# Designing an antibody Fv against a Catenibacterium DUF5055 domain-containing protein

Target: MEKTNSTTIKFAYEGKNYELGYTREIVGKMVGEGFEIEKAAKNPLDAIYELFINSFEMNHQDTDIDTREKILKNLGNKEHLFAVLVEMFSEPIEFLGEPEKNAIEWTV

Starting heavy and light chains, each numbered sequentially: VH: EVQLVQSGAEVKKPGESLKISCKGSGYNFTHYFMGWVRQMPGKGLEWMGIILPQISHARYSPSFQGQVTISADKSISTAYLQWSSLKASDTAMYYCARAPLLNVSLDFWGQGTLVTVSS VL: DIVMTQSPDSLAVSLGERATINCKSSQSLYSSLFEKSGLAWYQQKPGQPPKLLIYWGSTRASGVPDRFSGSGSGTDFTLTISSLQAEDVAVYYCQQSYNTSITFGQGTKVEIK

Predicted starting complex, target first:
Amino acid sequence: MEKTNSTTIKFAYEGKNYELGYTREIVGKMVGEGFEIEKAAKNPLDAIYELFINSFEMNHQDTDIDTREKILKNLGNKEHLFAVLVEMFSEPIEFLGEPEKNAIEWTV
Amino acid sequence: EVQLVQSGAEVKKPGESLKISCKGSGYNFTHYFMGWVRQMPGKGLEWMGIILPQISHARYSPSFQGQVTISADKSISTAYLQWSSLKASDTAMYYCARAPLLNVSLDFWGQGTLVTVSS
Amino acid sequence: DIVMTQSPDSLAVSLGERATINCKSSQSLYSSLFEKSGLAWYQQKPGQPPKLLIYWGSTRASGVPDRFSGSGSGTDFTLTISSLQAEDVAVYYCQQSYNTSITFGQGTKVEIK
Repeated sequence: MEKTNSTTIKFAYEGKNYELGYTREIVGKMVGEGFEIEKAAKNPLDAIYELFINSFEMNHQDTDIDTREKILKNLGNKEHLFAVLVEMFSEPIEFLGEPEKNAIEWTV
Repeated sequence: EVQLVQSGAEVKKPGESLKISCKGSGYNFTHYFMGWVRQMPGKGLEWMGIILPQISHARYSPSFQGQVTISADKSISTAYLQWSSLKASDTAMYYCARAPLLNVSLDFWGQGTLVTVSS
Repeated sequence: DIVMTQSPDSLAVSLGERATINCKSSQSLYSSLFEKSGLAWYQQKPGQPPKLLIYWGSTRASGVPDRFSGSGSGTDFTLTISSLQAEDVAVYYCQQSYNTSITFGQGTKVEIK
């Protein structure tokens, strides 16, 4: 299943164009490895690092960790960046949320 | 312009329930923490707890854990503070205040909601 | 929890003179990511909500007069009012903004001598 309206972060750095984001697969892998989005409220400084580093996996798997960290250091408006990363991480799993209207009843 | 508008003053009796509100406008409600701060008459500021509306996750001061419920409704940009059973010692001014996610300084404050609990 | 201790509890200063308020945290508030300390100062005038004055230890919030300054790092912080005005009579609070276990200092009442 493909999500056609996912939010991404776009910028250019040292002659390359970057588009960062999450897919359901990336979110699932992060959760499977122990990441909890509640960390954004519990330990924001650690959470922004994990969220940012893993957002490269969508389109930029070949970008090494040192480069990702350098980019994080140089990006402005880190408060807004973190807020957007939390929002973007949440988008691929919104289908697990509450039903829009009356819930579809189901049985075994 | 960022604004936090709280519900009006309340006069209640011990044992009654109460839910007060804080509506945020002029910014993206889901991109900031919303915190609740108590100030008893003549006393200092006490943090009660904070919520991140994007993920519906609240954190509480140890002194208030289990005493109140903090919640939010993203669709109307509103945070809530709720008691199931008020005590006379809950008489205080209650402020909501917004914080960025990485620097949890409280940059905008509501006008306050005075809660008076007496027989 | 990070304990925040202010001194003095109250302070009387003549108009136009310097007021100095100290705040000490029980552990370092320094953030290596931002290269700044997570410390905020608030002003609360009678009958009003608190107002943010200083964040990140020394950054003035929008609209705050130049006479207010924050300094210090790590565990020891100072709020300075360089030339006290009549409208500066208030209670001042420090707050650790390092993490979401928010704690305030006990407050310092500033009065005109």

Every structure and outcome here is a prediction, not a measurement.

## The heavy-chain loops

Problem: With heavy Ile55Val/Arg59Lys, is the binder predicted to become less sticky toward the target?

Solution: Yes, less sticky. In CDR-H2, Val55 still meets target Ile37, but Lys59 only grazes target Ala41 and Lys42, where arginine packs. Keeping the positive charge is apparently not enough.

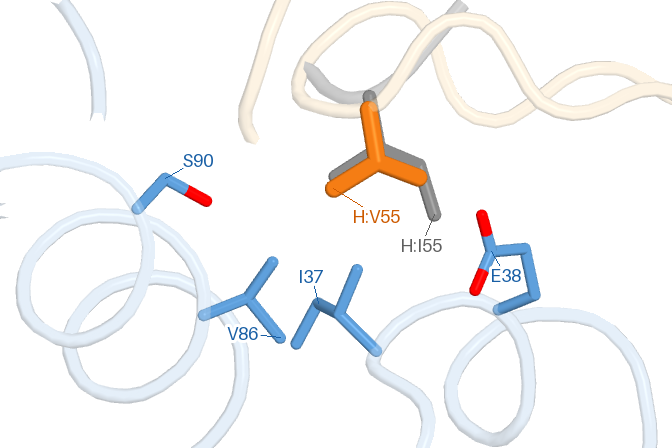
Heavy Ile55Val near target Ile37, Glu38, Val86 and Ser90, with the old side chain gray, the new orange and the target blue. In every panel, a dashed line is a polar contact in that particular model; a bond that most other predictions lack is treated as absent in the text.

Problem: Is heavy His31Leu/His57Trp a stronger predicted binder than the best design so far?

Solution: No, weaker. Trp57 extends from target Glu38 to Ala41 and Lys42, but leucine in CDR-H1 cannot make histidine's hydrogen bond to target Glu87. Heavy Gln54 also loses its packing, and these losses may outweigh the gains.

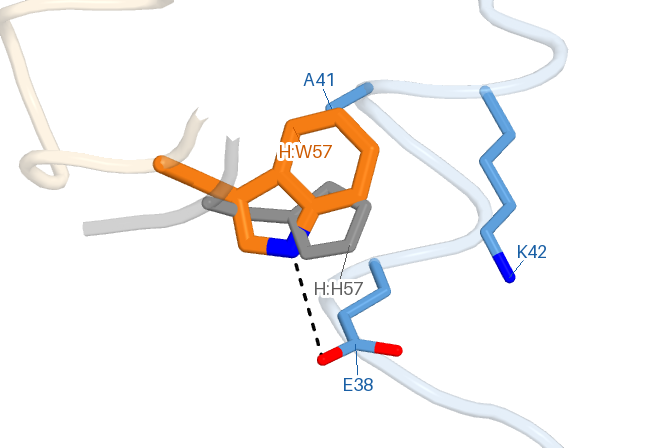
Heavy His57Trp near target Glu38, Ala41 and Lys42.

Problem: With heavy Leu52Phe, would the modelled complex be more or less stable?

Solution: More stable, so the mutation stays. Leucine hardly reaches target Ala40 and Val86, whereas phenylalanine rests against both and Ala41. The larger ring probably fills a nonpolar gap.

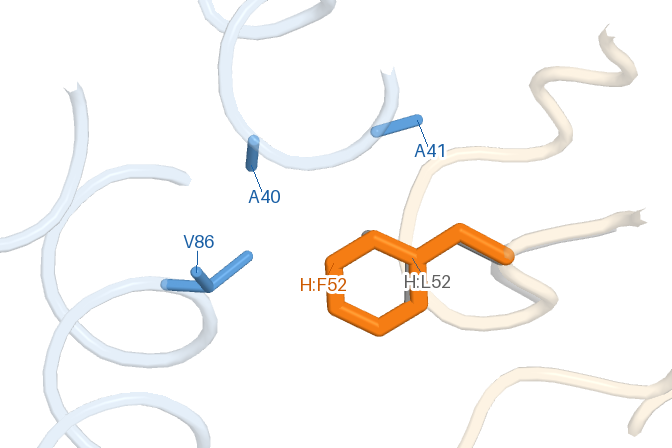
Heavy Leu52Phe near target Ala40, Ala41 and Val86.

Problem: Is predicted binding stronger or weaker with heavy Gln54Leu/Asn103Thr?

Solution: Stronger, and both mutations carry forward. Leu54 adds nonpolar packing on target Val86 to the existing Glu87 contact. In CDR-H3, Thr103 keeps the backbone hydrogen bond to target Glu79 and adds another. Either could explain the gain.

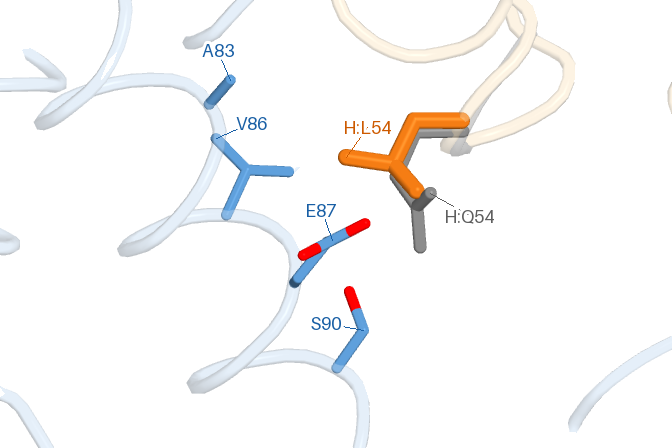
Heavy Gln54Leu near target Ala83, Val86, Glu87 and Ser90.

Problem: Does heavy His31Leu/Phe33Trp/Leu101Trp improve predicted binding over the best design so far?

Solution: No, it declines sharply. Trp33 still meets target Ala41 and Trp101 touches more of the target, but heavy positions 101 and 102 lose their backbone hydrogen bonds to target Glu79, perhaps through crowding. Leu31 again gives up the bond to target Glu87.

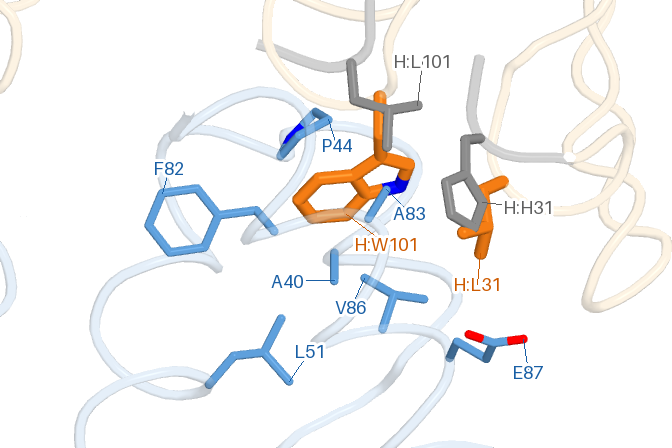
Heavy Leu101Trp and His31Leu near target Ala40, Pro44, Leu51, Phe82, Ala83, Val86 and Glu87.

## Where the heavy and light loops share the interface

Problem: Does heavy Leu102His with light Leu33Ile/Phe34Leu make the modelled binder less sticky?

Solution: Yes, less sticky. Both new CDR-L1 residues contact target Leu45, but polar His102 loses leucine's packing on target Pro44 and Ile48. Heavy positions 101 to 103 also lose their hydrogen bonds to target Glu79, a plausible cost.

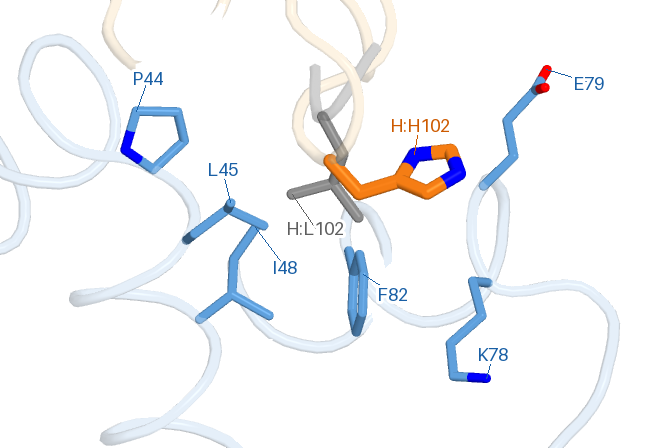
Heavy Leu102His near target Pro44, Leu45, Ile48, Lys78, Glu79 and Phe82.

Problem: Is heavy Phe33Leu with light Thr100Ser expected to bind more strongly than the best design so far?

Solution: No, far more weakly. Heavy Leu33 loses the ring's contact with target Ala41. In CDR-L3, serine keeps the hydrogen bond to that alanine's backbone but, lacking threonine's methyl, no longer packs against target Pro44.

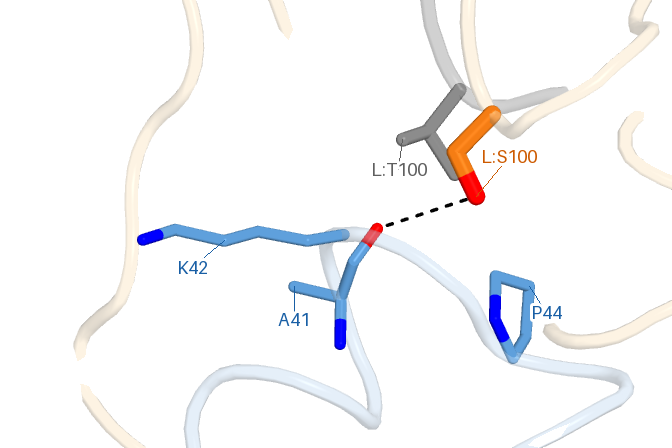
Light Thr100Ser near target Ala41, Lys42 and Pro44.

Problem: Would heavy Phe52Trp/Leu54Tyr make the predicted complex more or less stable?

Solution: Less stable. Trp52 adds target Ile37 and Ala41, and Tyr54 hydrogen-bonds to target Ser90, while heavy Leu101 leaves target Ala83. These mostly added contacts do not explain the decline.

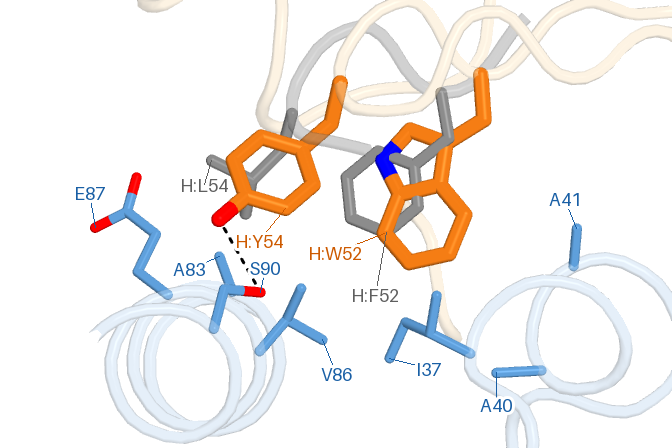
Heavy Phe52Trp and Leu54Tyr near target Ile37, Ala40, Ala41, Ala83, Val86, Glu87 and Ser90.

Problem: Is modelled binding stronger or weaker with light Glu35Asp?

Solution: Neither; about equal, and the mutation is not kept. Glutamate only brushes target Lys73, so the shorter aspartate probably loses little by falling out of reach.

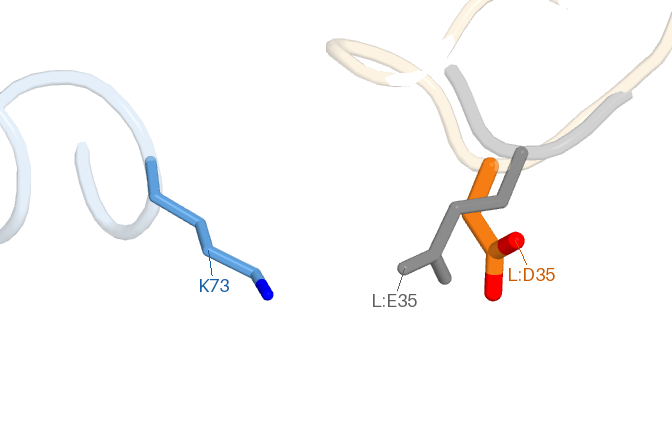
Light Glu35Asp near target Lys73.

Problem: Does heavy Phe33Leu/Arg59Phe with light Ser31Ile improve predicted binding?

Solution: No, it declines. Light Ile31 settles against target Leu45, but heavy Leu33 and Phe59 both lose target Ala41, the latter keeping only Lys42. Uncovering that alanine may be costly.

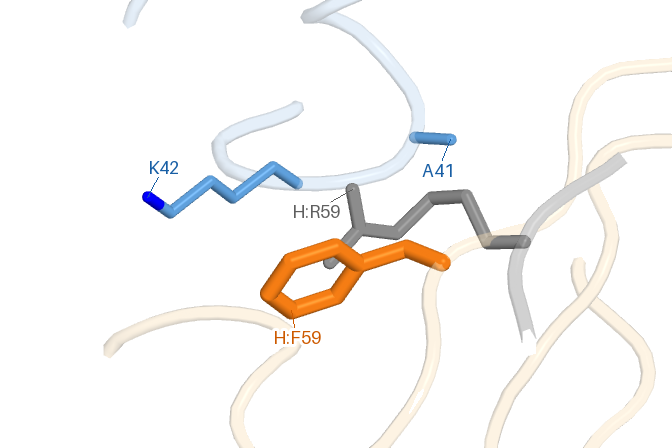
Heavy Arg59Phe near target Ala41 and Lys42.

Problem: Is heavy Phe33Met/Leu102Ile/Thr103Arg predicted to leave the binder less sticky?

Solution: Yes, much less. Met33 retains target Ala41, but Ile102 misses target Pro44 and Ile48, suggesting that leucine's shape matters. Despite its positive charge, Arg103 keeps only the backbone hydrogen bond to target Glu79.

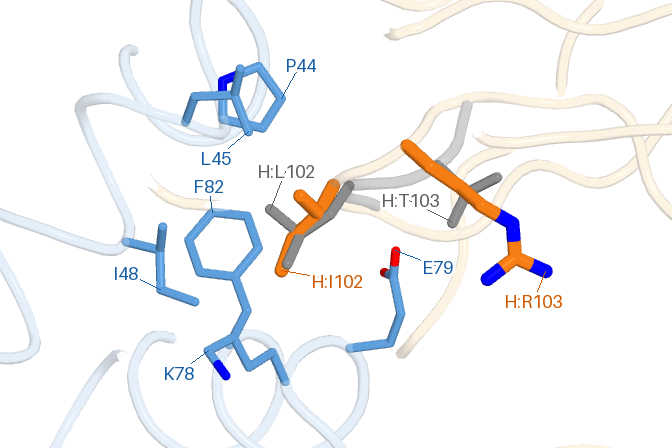
Heavy Leu102Ile and Thr103Arg near target Pro44, Leu45, Ile48, Lys78, Glu79 and Phe82.

## CDR-H3 and the surrounding loops

Problem: Is heavy Ile55Phe/Pro100Tyr a stronger modelled binder than the best design so far?

Solution: No, far weaker. Phe55 keeps target Ile37 and adds Val86, while Tyr100 lies against target Glu79 as proline does. The contacts offer no explanation for the drop.

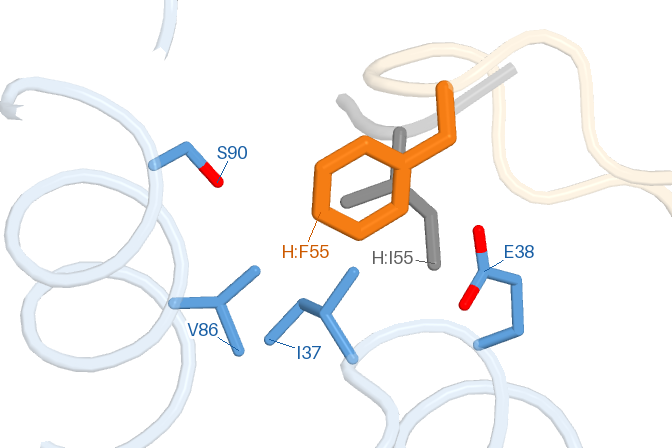
Heavy Ile55Phe near target Ile37, Glu38, Val86 and Ser90.

Problem: Would heavy Thr30Tyr/Pro100Lys with light Ser31Ile make the computed complex more or less stable?

Solution: About equally stable, and none is kept. Heavy Tyr30 loses a marginal contact with target Glu87, and light Ile31 packs against target Leu45. Heavy Lys100 still meets target Glu79, so proline seems replaceable here, perhaps because a positive charge suits the neighboring acid.

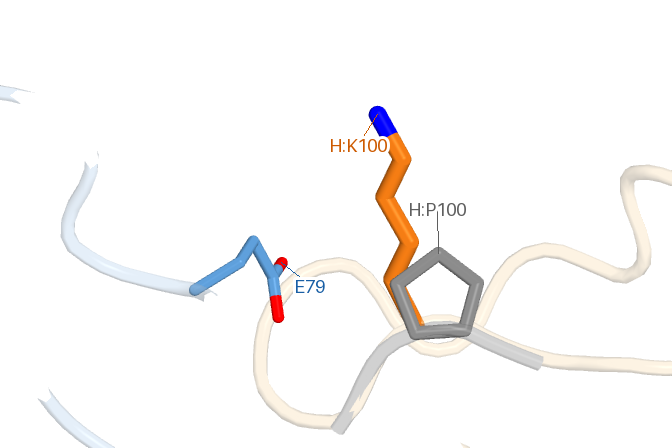
Heavy Pro100Lys near target Glu79.

Problem: Is predicted binding stronger or weaker for heavy Tyr32His/Val104Met with light Gly57Ala?

Solution: Stronger, and all three join the best design so far. Long, nonpolar Met104 reaches target Pro44 and Leu45, which valine does not, while the other two positions lack steady target contacts before and after. Light Thr100 gains a backbone hydrogen bond with target Lys42, though heavy Thr103 loses its extra bond to target Glu79. Methionine is a plausible contributor but is not tested alone.

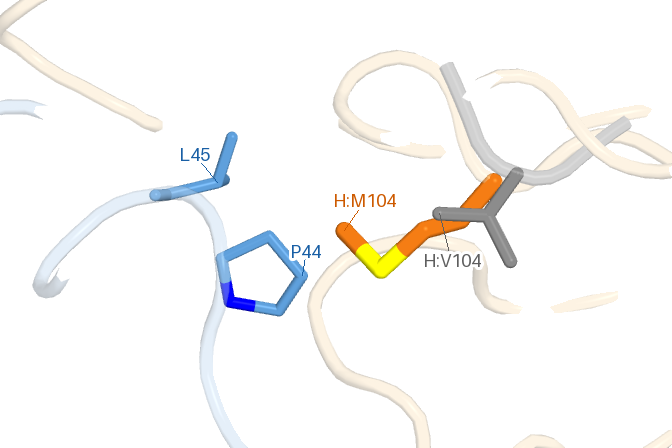
Heavy Val104Met near target Pro44 and Leu45.

Problem: Does heavy Phe33Gly/Arg59Pro with light Ser31Lys improve expected binding?

Solution: No, it declines steeply, and the complex cannot be placed reliably, so its contacts are unknown. The heavy mutations remove side chains covering target Ala41, Lys42 and Pro44, while the light one introduces charge near nonpolar target Leu45.

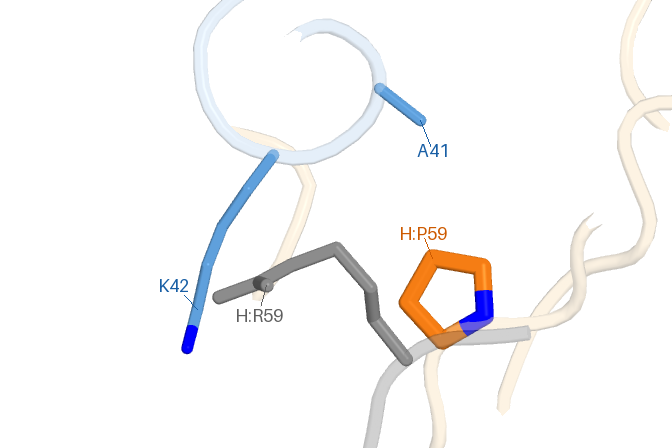
Heavy Arg59Pro near target Ala41 and Lys42.

Problem: With heavy Leu54Tyr/Arg59Asn/Pro100Ile, does the modelled binder become less sticky?

Solution: Yes, far less. Tyr54 adds target Ser90, and Asn59 trades packing on target Ala41 for a hydrogen bond to its backbone. Ile100 still touches target Glu79, but heavy Leu102 and Thr103 lose their backbone bonds to it, and heavy Met104 leaves target Pro44. CDR-H3 may have shifted.

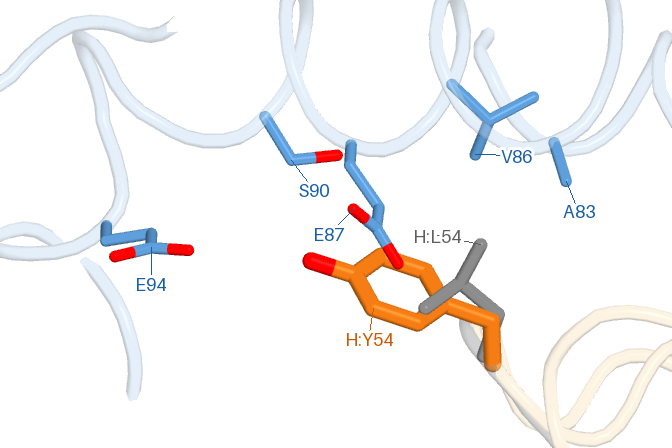
Heavy Leu54Tyr near target Ala83, Val86, Glu87, Ser90 and Glu94.

Problem: Is heavy His31Arg/Pro100Glu/Thr103His a stronger predicted binder than the best design so far?

Solution: No, much weaker. Arg31 gains a salt bridge with target Glu87 and a hydrogen bond to target His80, and His103 keeps the backbone bond to target Glu79. However, Glu100 puts a negative charge beside that same acid, and repulsion may outweigh the gains.

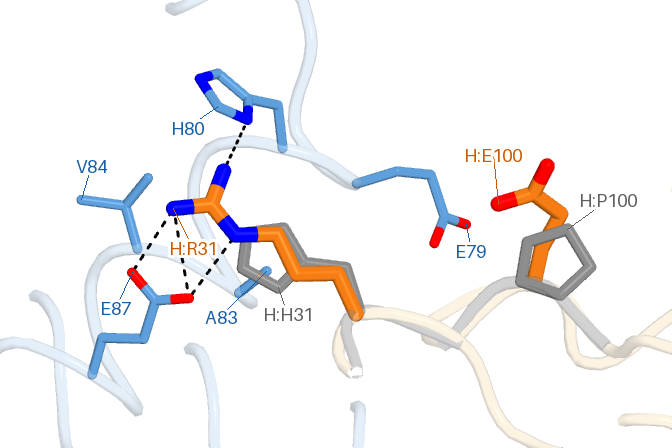
Heavy His31Arg and Pro100Glu near target Glu79, His80, Ala83, Val84 and Glu87.

## The whole interface

The best design overall carries heavy Tyr32His/Leu52Phe/Gln54Leu/Asn103Thr/Val104Met and light Gly57Ala. It is predicted to bind far better than the start, with a confidently modelled interface.

Final sequences: VH: EVQLVQSGAEVKKPGESLKISCKGSGYNFTHHFMGWVRQMPGKGLEWMGIIFPLISHARYSPSFQGQVTISADKSISTAYLQWSSLKASDTAMYYCARAPLLTMSLDFWGQGTLVTVSS VL: DIVMTQSPDSLAVSLGERATINCKSSQSLYSSLFEKSGLAWYQQKPGQPPKLLIYWASTRASGVPDRFSGSGSGTDFTLTISSLQAEDVAVYYCQQSYNTSITFGQGTKVEIK

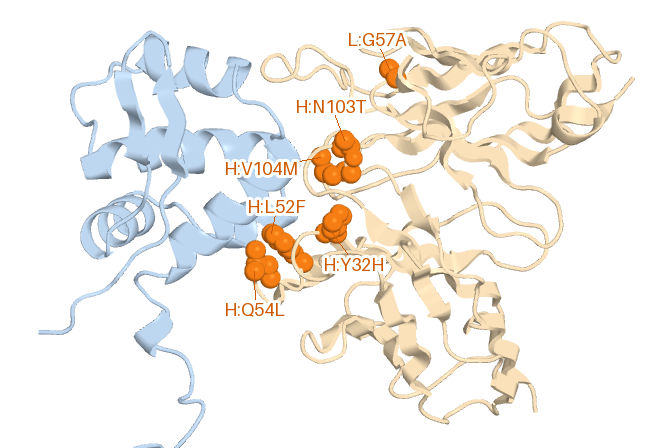
The final complex, with the target pale blue, the binder pale orange and side chains that differ from the start as orange spheres.

The predictions favor well-fitted nonpolar side chains against the target's helices. Heavy Phe52, the only gain isolated by a single mutation, covers target Ala40, Ala41 and Val86, with heavy Leu54 alongside. Heavy Leu102 and Met104 cover the patch around target Pro44, Leu45 and Ile48. Target Ala41 appears best served by the ring of heavy Phe33, the long heavy Arg59 and the hydroxyl-bearing light Thr100.

The favored polar anchors are backbone hydrogen bonds from heavy positions 101 to 103 to target Glu79, and a hydrogen bond from heavy His31 to target Glu87.

Although the evidence comes from combined mutations, the predictions argue against shrinking heavy Phe33, replacing heavy Arg59 or Leu102, and placing an acid beside target Glu79. They also discourage bulk for its own sake: every design that introduces tryptophan has weaker predicted binding despite new contacts.